Designing a minibinder against a GntR-type helix-turn-helix domain

The binder covers an arginine-rich surface, spanning helices and loops, on an HTH gntR-type domain-containing protein from Chloroflexota. All structures and binding effects here come from computation rather than measurement.

Target sequence: MWLSIDERDTRPLYLQIINQIKEQMRKGVLKPGDELPSVRELADSLGINMHTVRSAYLKLRDQEIINLRLGRRATIARLQQPRNTPGVQADIAARFEELITDALLMGLSPEEIKKIVNLQMEHLKTV

Starting 80-residue binder: SNYLARYLALLAIVRAAGNEESEEDLEALMDDLWDYLEDPSYSPEEKAEIIEEALTEMDNLYEEFQERRRRRGGGRGRNQ

Co-folded model of the target and the binder:
Amino acid sequence: MWLSIDERDTRPLYLQIINQIKEQMRKGVLKPGDELPSVRELADSLGINMHTVRSAYLKLRDQEIINLRLGRRATIARLQQPRNTPGVQADIAARFEELITDALLMGLSPEEIKKIVNLQMEHLKTV
Amino acid sequence: SNYLARYLALLAIVRAAGNEESEEDLEALMDDLWDYLEDPSYSPEEKAEIIEEALTEMDNLYEEFQERRRRRGGGRGRNQ
């Protein structure tokens, strides 16, 4: 697993960590059951404080993306069937709207956006 | 605090049983806890929350220790 801090990225450091871990999971580099570095190890490797790393790991735990126990390495959780609720659907829809809006502003057509989404969905059909 | 007393009690139990795996788990837990408690970027409230998490994890480690003891004892028990 390779993580890095992009100083040009204006997002908070804990979000950069979360996004990179999720990206590696989406790409299949990190699989269910895989271990993550300890909070101390990742903080040392990235040159940042443990509070930032732990904040990222806690948010991933709250999303049930990782298992996190004090004294143990975090592991990628085995995702159960999603608990589909109106609140989860609304949250996902809002995140899609933000992403789609950005893509349109970058000059992608609705058809190009749909094609990208479809390709990603085919990549993730088996969960 | 109560976490130190509970840690020392659990450590004594695990050491008396000679369960090296449980002792290592408990030591790793306490190393993590102390790292967080010494980190000045955490507020007293955040540290209190981490302490509560550690107390819960000690309960988990005690249950795992008892399960490991049952497996060793079960190996001597009559069965199949």

The target's helices contribute Val39, Arg40, Met50, His51, Arg54 and Arg61, and its loops contribute Asn49, Arg69, Leu70, Gly71 and Arg72. The binder meets them with its second and third helices and the loop between. Each trial mutates the working design, meaning the best binder so far.

The first trial is D32E/S41D. Asp32, in the second helix, hydrogen-bonds to the backbone of target Gly71, and loop residue Ser41 grazes target His51. Scored against the start, predicted binding is better, and the variant becomes the working design. The longer Glu32 keeps the hydrogen bond and also reaches target Leu70, while Asp41 meets target Asn49. Either added contact could be responsible.

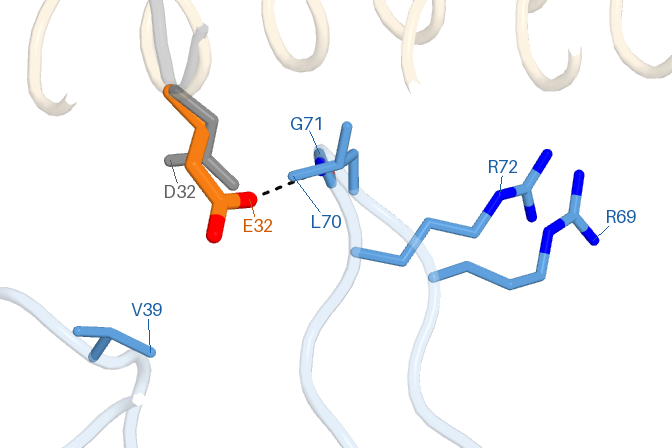
D32E beside target Leu70 and Gly71, with the old side chain gray, the new one orange and target residues blue. Only one of the repeated predictions is pictured each time, with dashes for its possible hydrogen bonds; the description keeps to bonds found in a majority of the models.

In D35E/L61N/E64Q, Asp35 starts out salt-bridged to target Arg40 and touching Met50. In the third helix, Leu61 brushes target Arg69 and Arg72, and Glu64 forms salt bridges with both. The variant is expected to lose much affinity. It cannot be placed reliably on the target, perhaps because Gln64 is uncharged or Glu35 is too long.

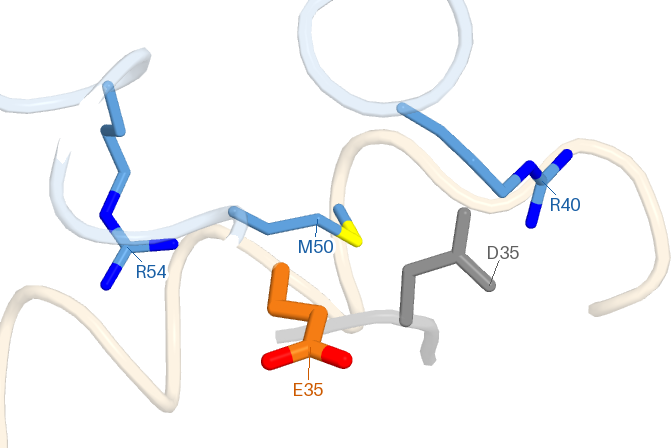
D35E with target Arg40, Met50 and Arg54.

A28Q/E53Y/E64D changes Ala28, which rests against target Gly71, Glu53, which pairs with target Arg54 and Arg61, and Glu64. Relative to the working design, it greatly weakens the modelled association. No dependable complex emerges. Tyr53 gives up a charge, and Asp64, though acidic, may fall short of its partners.

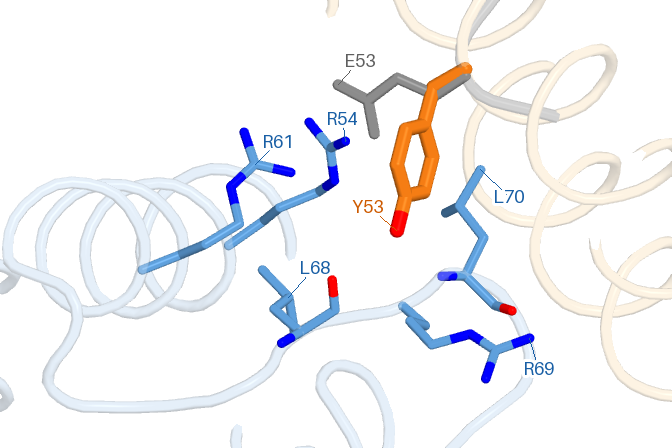
E53Y, overlaid on the earlier pose, with target Arg54, Arg61 and Leu70.

L55F/R69L alters the binder's Leu55 and Arg69, third-helix residues without lasting target contacts. Computed binding is judged about equivalent, and the working design stays. The replacements also stay clear of the target, which probably explains the indifference.

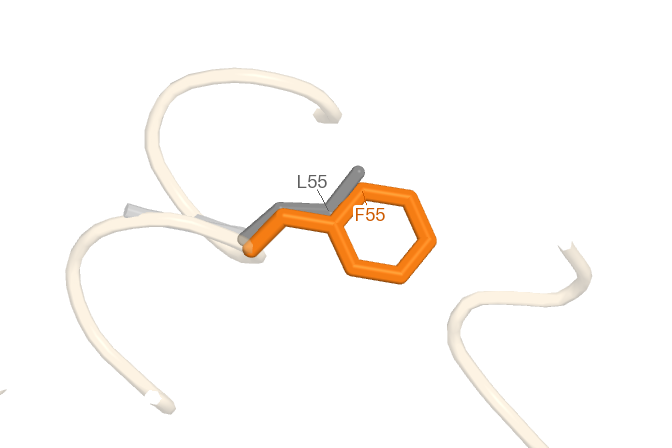
L55F, with no target residue near enough to draw.

E46Q/I50V/L61I changes Leu61 along with Glu46, hydrogen-bonded to target His51, and Ile50, which lies against target Arg54. The variant is predicted to lose affinity. Gln46 only grazes His51, Val50 touches target Leu70 instead, and Ile61 brushes target Arg72. The binder's Tyr42 also loses Arg54, so a looser hold around His51 and Arg54 is a plausible cause.

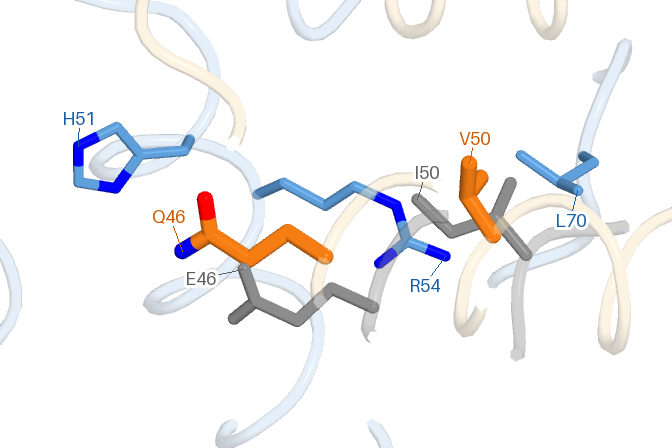
I50V and E46Q with target His51, Arg54 and Leu70.

Y36E/L61Q replaces the peripheral Leu61 and the second helix's Tyr36, which sits against target Val39, Arg54 and Leu70. The modelled association weakens sharply. Glu36 merely skims target Val39, Met50 and Arg54, and Gln61 remains peripheral. Asp41 gains a hydrogen bond to target Asn49 and Glu57 a salt bridge to target Arg72, but these apparently cannot make up for the ring.

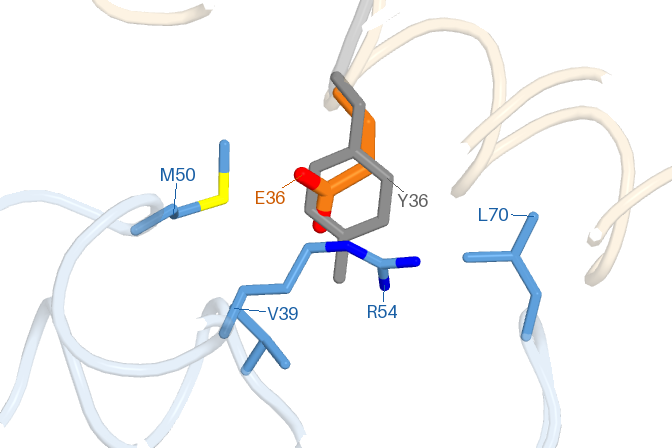
Y36E with target Val39, Met50, Arg54 and Leu70.

D35I/I50Q/E57Q changes Asp35 at target Arg40, Ile50 at target Arg54, and Glu57, which is salt-bridged to target Arg69. Predicted binding is judged far worse. The binding arrangement becomes uncertain, plausibly because acids facing arginines are neutralized while a nonpolar contact turns polar.

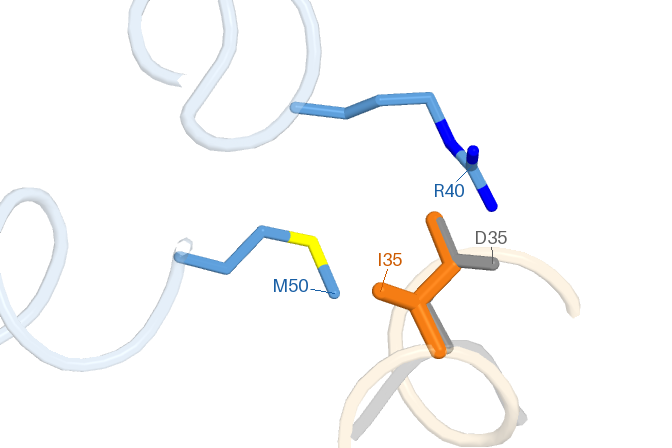
D35I, overlaid on the earlier pose, with target Arg40 and Met50.

E46R/I50V/E64K revisits the binder's contacts with target His51, Arg54, and Arg69 and Arg72, respectively. A large loss of affinity is expected. The model finds no convincing placement. Turning acids into bases against such a positive surface probably introduces repulsion.

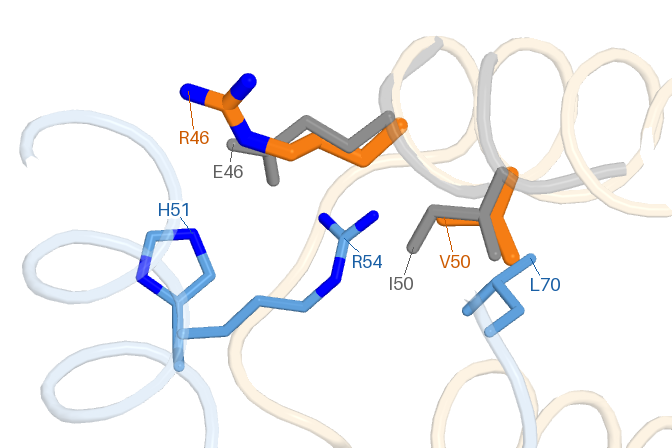
E46R and I50V, overlaid on the earlier pose, with target His51, Arg54 and Leu70.

D35L/Y36N/E64V replaces Asp35 and Glu64, both paired with target arginines, and the Tyr36 ring beside target Val39 and Leu70. The computed association becomes much weaker. No trustworthy pose results, and the lost charges and lost ring could each contribute.

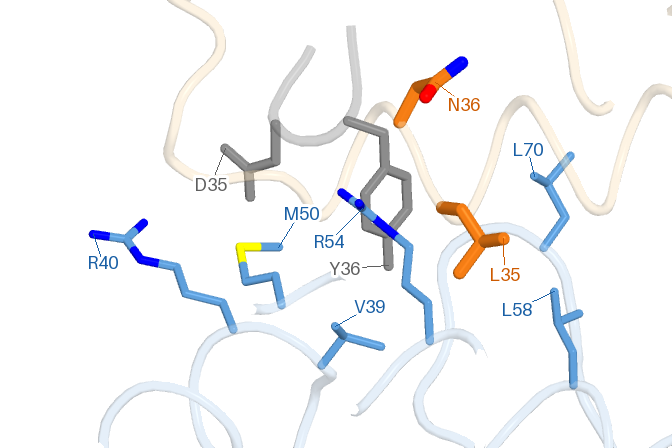
Y36N and D35L with target Val39, Arg40, Met50, Arg54 and Leu70.

A28K/Y42L/E64A changes Ala28 at target Gly71, Glu64 at target Arg69 and Arg72, and loop residue Tyr42, which leans on target His51 and Arg54. Modelled binding scores far worse. Lys28 hardly reaches Gly71, Leu42 keeps only His51, and Ala64 leaves the interface. Asp41 gains a hydrogen bond to target Asn49, but Asp39 loses target Met50. The thinner packing and missing salt bridges likely add up.

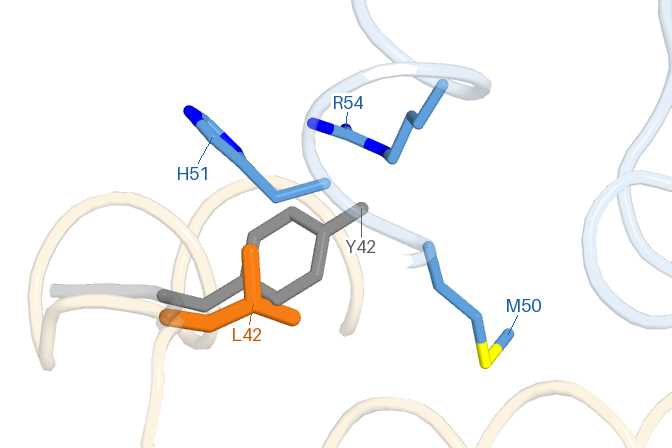
Y42L with target Met50, His51 and Arg54.

Y42F/L55F/L61I changes Tyr42 at target His51 and Arg54, the noncontacting Leu55 and the peripheral Leu61. The variant is predicted to gain affinity, and all three mutations enter the working design. Phe42 keeps both partners and adds target Met50, while Phe55 stays away and Ile61 brushes target Arg72. Glu57 gains a salt bridge to Arg72, and Ala28 eases off target Gly71. A ring without the hydroxyl may suit the nonpolar methionine, though this mutation is not isolated.

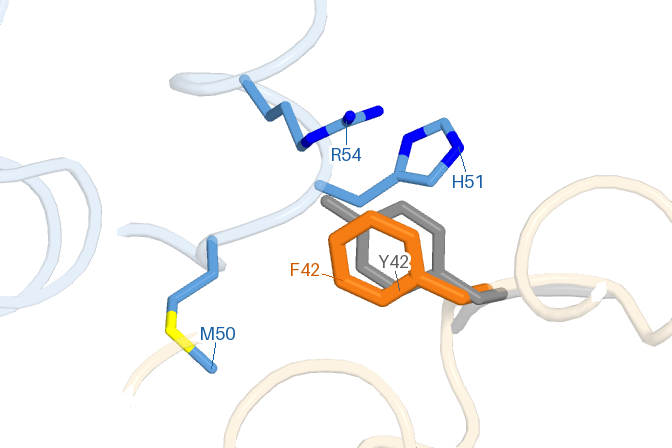
Y42F with target Met50, His51 and Arg54.

L29Y/E57K/E64R alters Leu29, which lies against target Leu70 from the second helix, and Glu57 and Glu64, both now paired with target Arg69 and Arg72. It greatly weakens the predicted association. The complex cannot be modelled reliably, probably because positive side chains now face those arginines, although the bulkier Tyr29 may contribute.

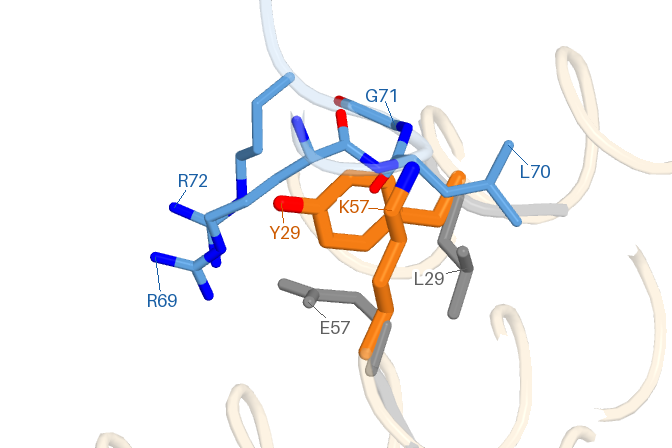
E57K and L29Y, overlaid on the earlier pose, with target Arg69, Leu70 and Arg72.

A28Q/L29Q changes Ala28, now just grazing target Gly71, and Leu29 at target Leu70. Computed binding is judged far worse. Gln28 hydrogen-bonds to target Ser38 and Gln29 touches Leu70 and Gly71, while the binder's Ile50 loses its contact with Leu70. The contacts alone hardly explain so large a drop, but Leu70 may need nonpolar neighbors.

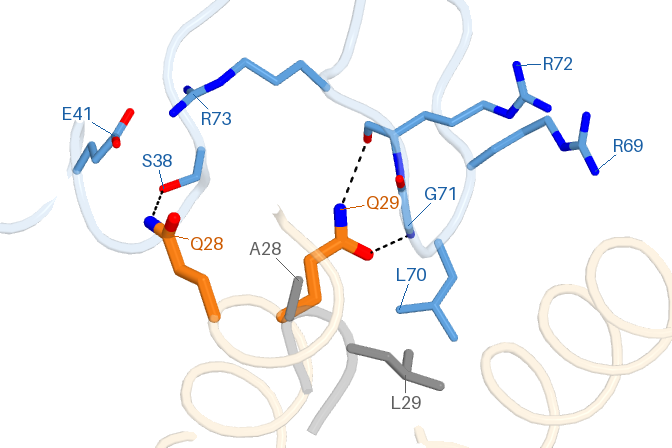
L29Q and A28Q, with the old binder overlaid on the new pose, near target Ser38, Leu70 and Gly71.

E32W/E64Q replaces Glu32, which touches target Leu70 and hydrogen-bonds to Gly71, and the salt-bridging Glu64. The variant is expected to lose much of its affinity. Its position on the target is unresolved. Tryptophan cannot accept that hydrogen bond and may crowd the loop, and both mutations remove negative charge.

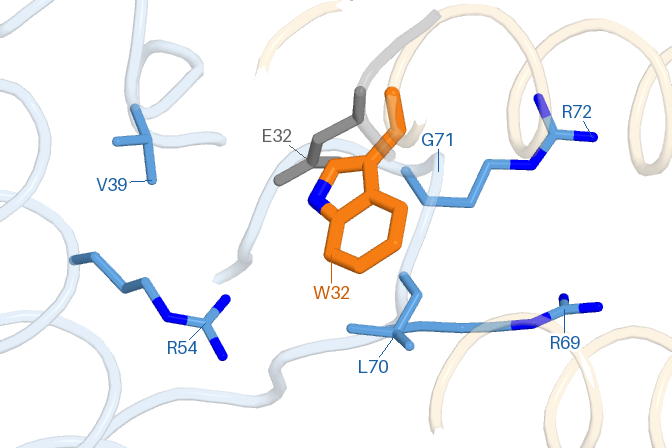
E32W with target Arg69, Leu70, Gly71 and Arg72.

D35N/F42L changes Asp35 at target Arg40 and Met50, and Phe42 at target Met50, His51 and Arg54. The modelled association weakens markedly. Asn35 trades the salt bridge to Arg40 for a hydrogen bond, and Leu42 again reaches only His51. Similar shape or greasiness seems a poor substitute for the charge and the ring.

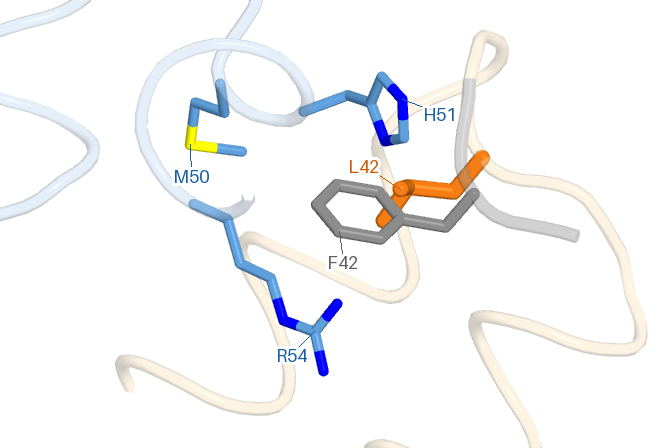
F42L with target Met50, His51 and Arg54.

Y36E/F42M replaces the rings that flank target Arg54, with Tyr36 also covering target Val39 and Leu70 and Phe42 covering Met50 and His51. Predicted binding scores far worse. Glu36 touches Met50 and forms a salt bridge with Arg54, which Met42 only skims. Binder Asp39 and Asp41 swap packing for hydrogen bonds, and Asp35 loses Met50. Once more, polar gains apparently fail to replace aromatic packing.

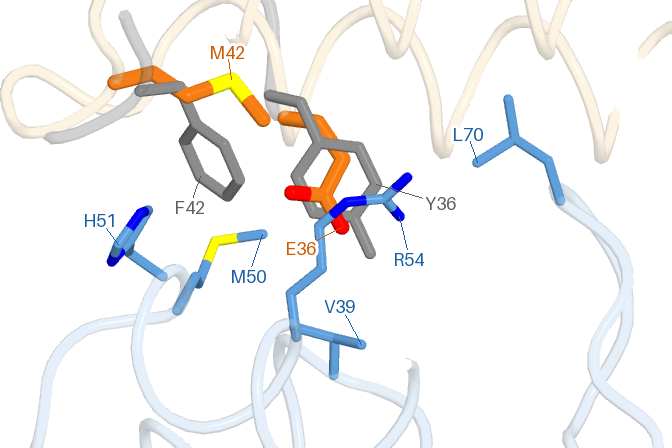
Y36E and F42M with target Val39, Met50, His51, Arg54 and Leu70.

E53M/E64V replaces Glu53, paired with target Arg54, and Glu64, paired with target Arg69 and Arg72. A large fall in affinity is predicted. Neither new side chain holds a target contact, the binder shifts, and Asp41 leaves target Asn49. The salt bridges probably help hold the third helix in place.

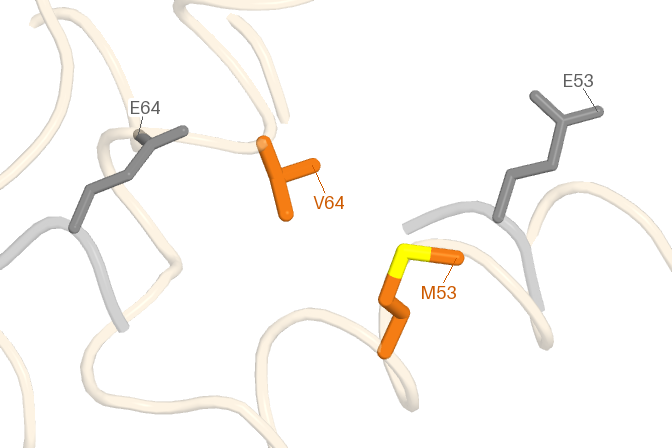
E53M and E64V, with the old binder overlaid on the new pose and no target residue near enough to draw.

The best design overall carries D32E/S41D/Y42F/L55F/L61I. Its interface is modelled with confidence, and its predicted binding is far better than the start's.

Final sequence: SNYLARYLALLAIVRAAGNEESEEDLEALMDELWDYLEDPDFSPEEKAEIIEEAFTEMDNIYEEFQERRRRRGGGRGRNQ

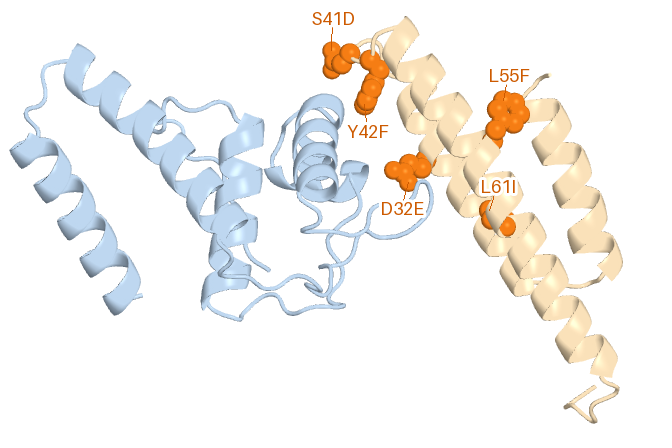
The final complex, with the target pale blue, the binder pale orange and the side chains that differ from the start as orange spheres.

The predictions favor a binder with an aromatic and nonpolar center edged by acids. Tyr36 covers target Val39, Arg54 and Leu70, Phe42 covers target Met50, His51 and Arg54, and Leu29 and Ile50 give target Leu70 nonpolar company. Around them, Asp35 pairs with target Arg40, Glu53 with target Arg54, and Glu57 and Glu64 with target Arg69 and Arg72. Asp25 also pairs with Arg72 but is untested. Glu32 and Glu46 hydrogen-bond to target Gly71 and His51, respectively, and Asp41 meets target Asn49.

The predictions argue against neutralizing, reversing or resizing the acids at 35 and 64, removing charge at 53 or 57, giving up the rings at 36 and 42, or making position 29 polar. Every variant that alters Glu64 fares far worse in the models, but because mutations always come in groups, the role of each position remains an inference.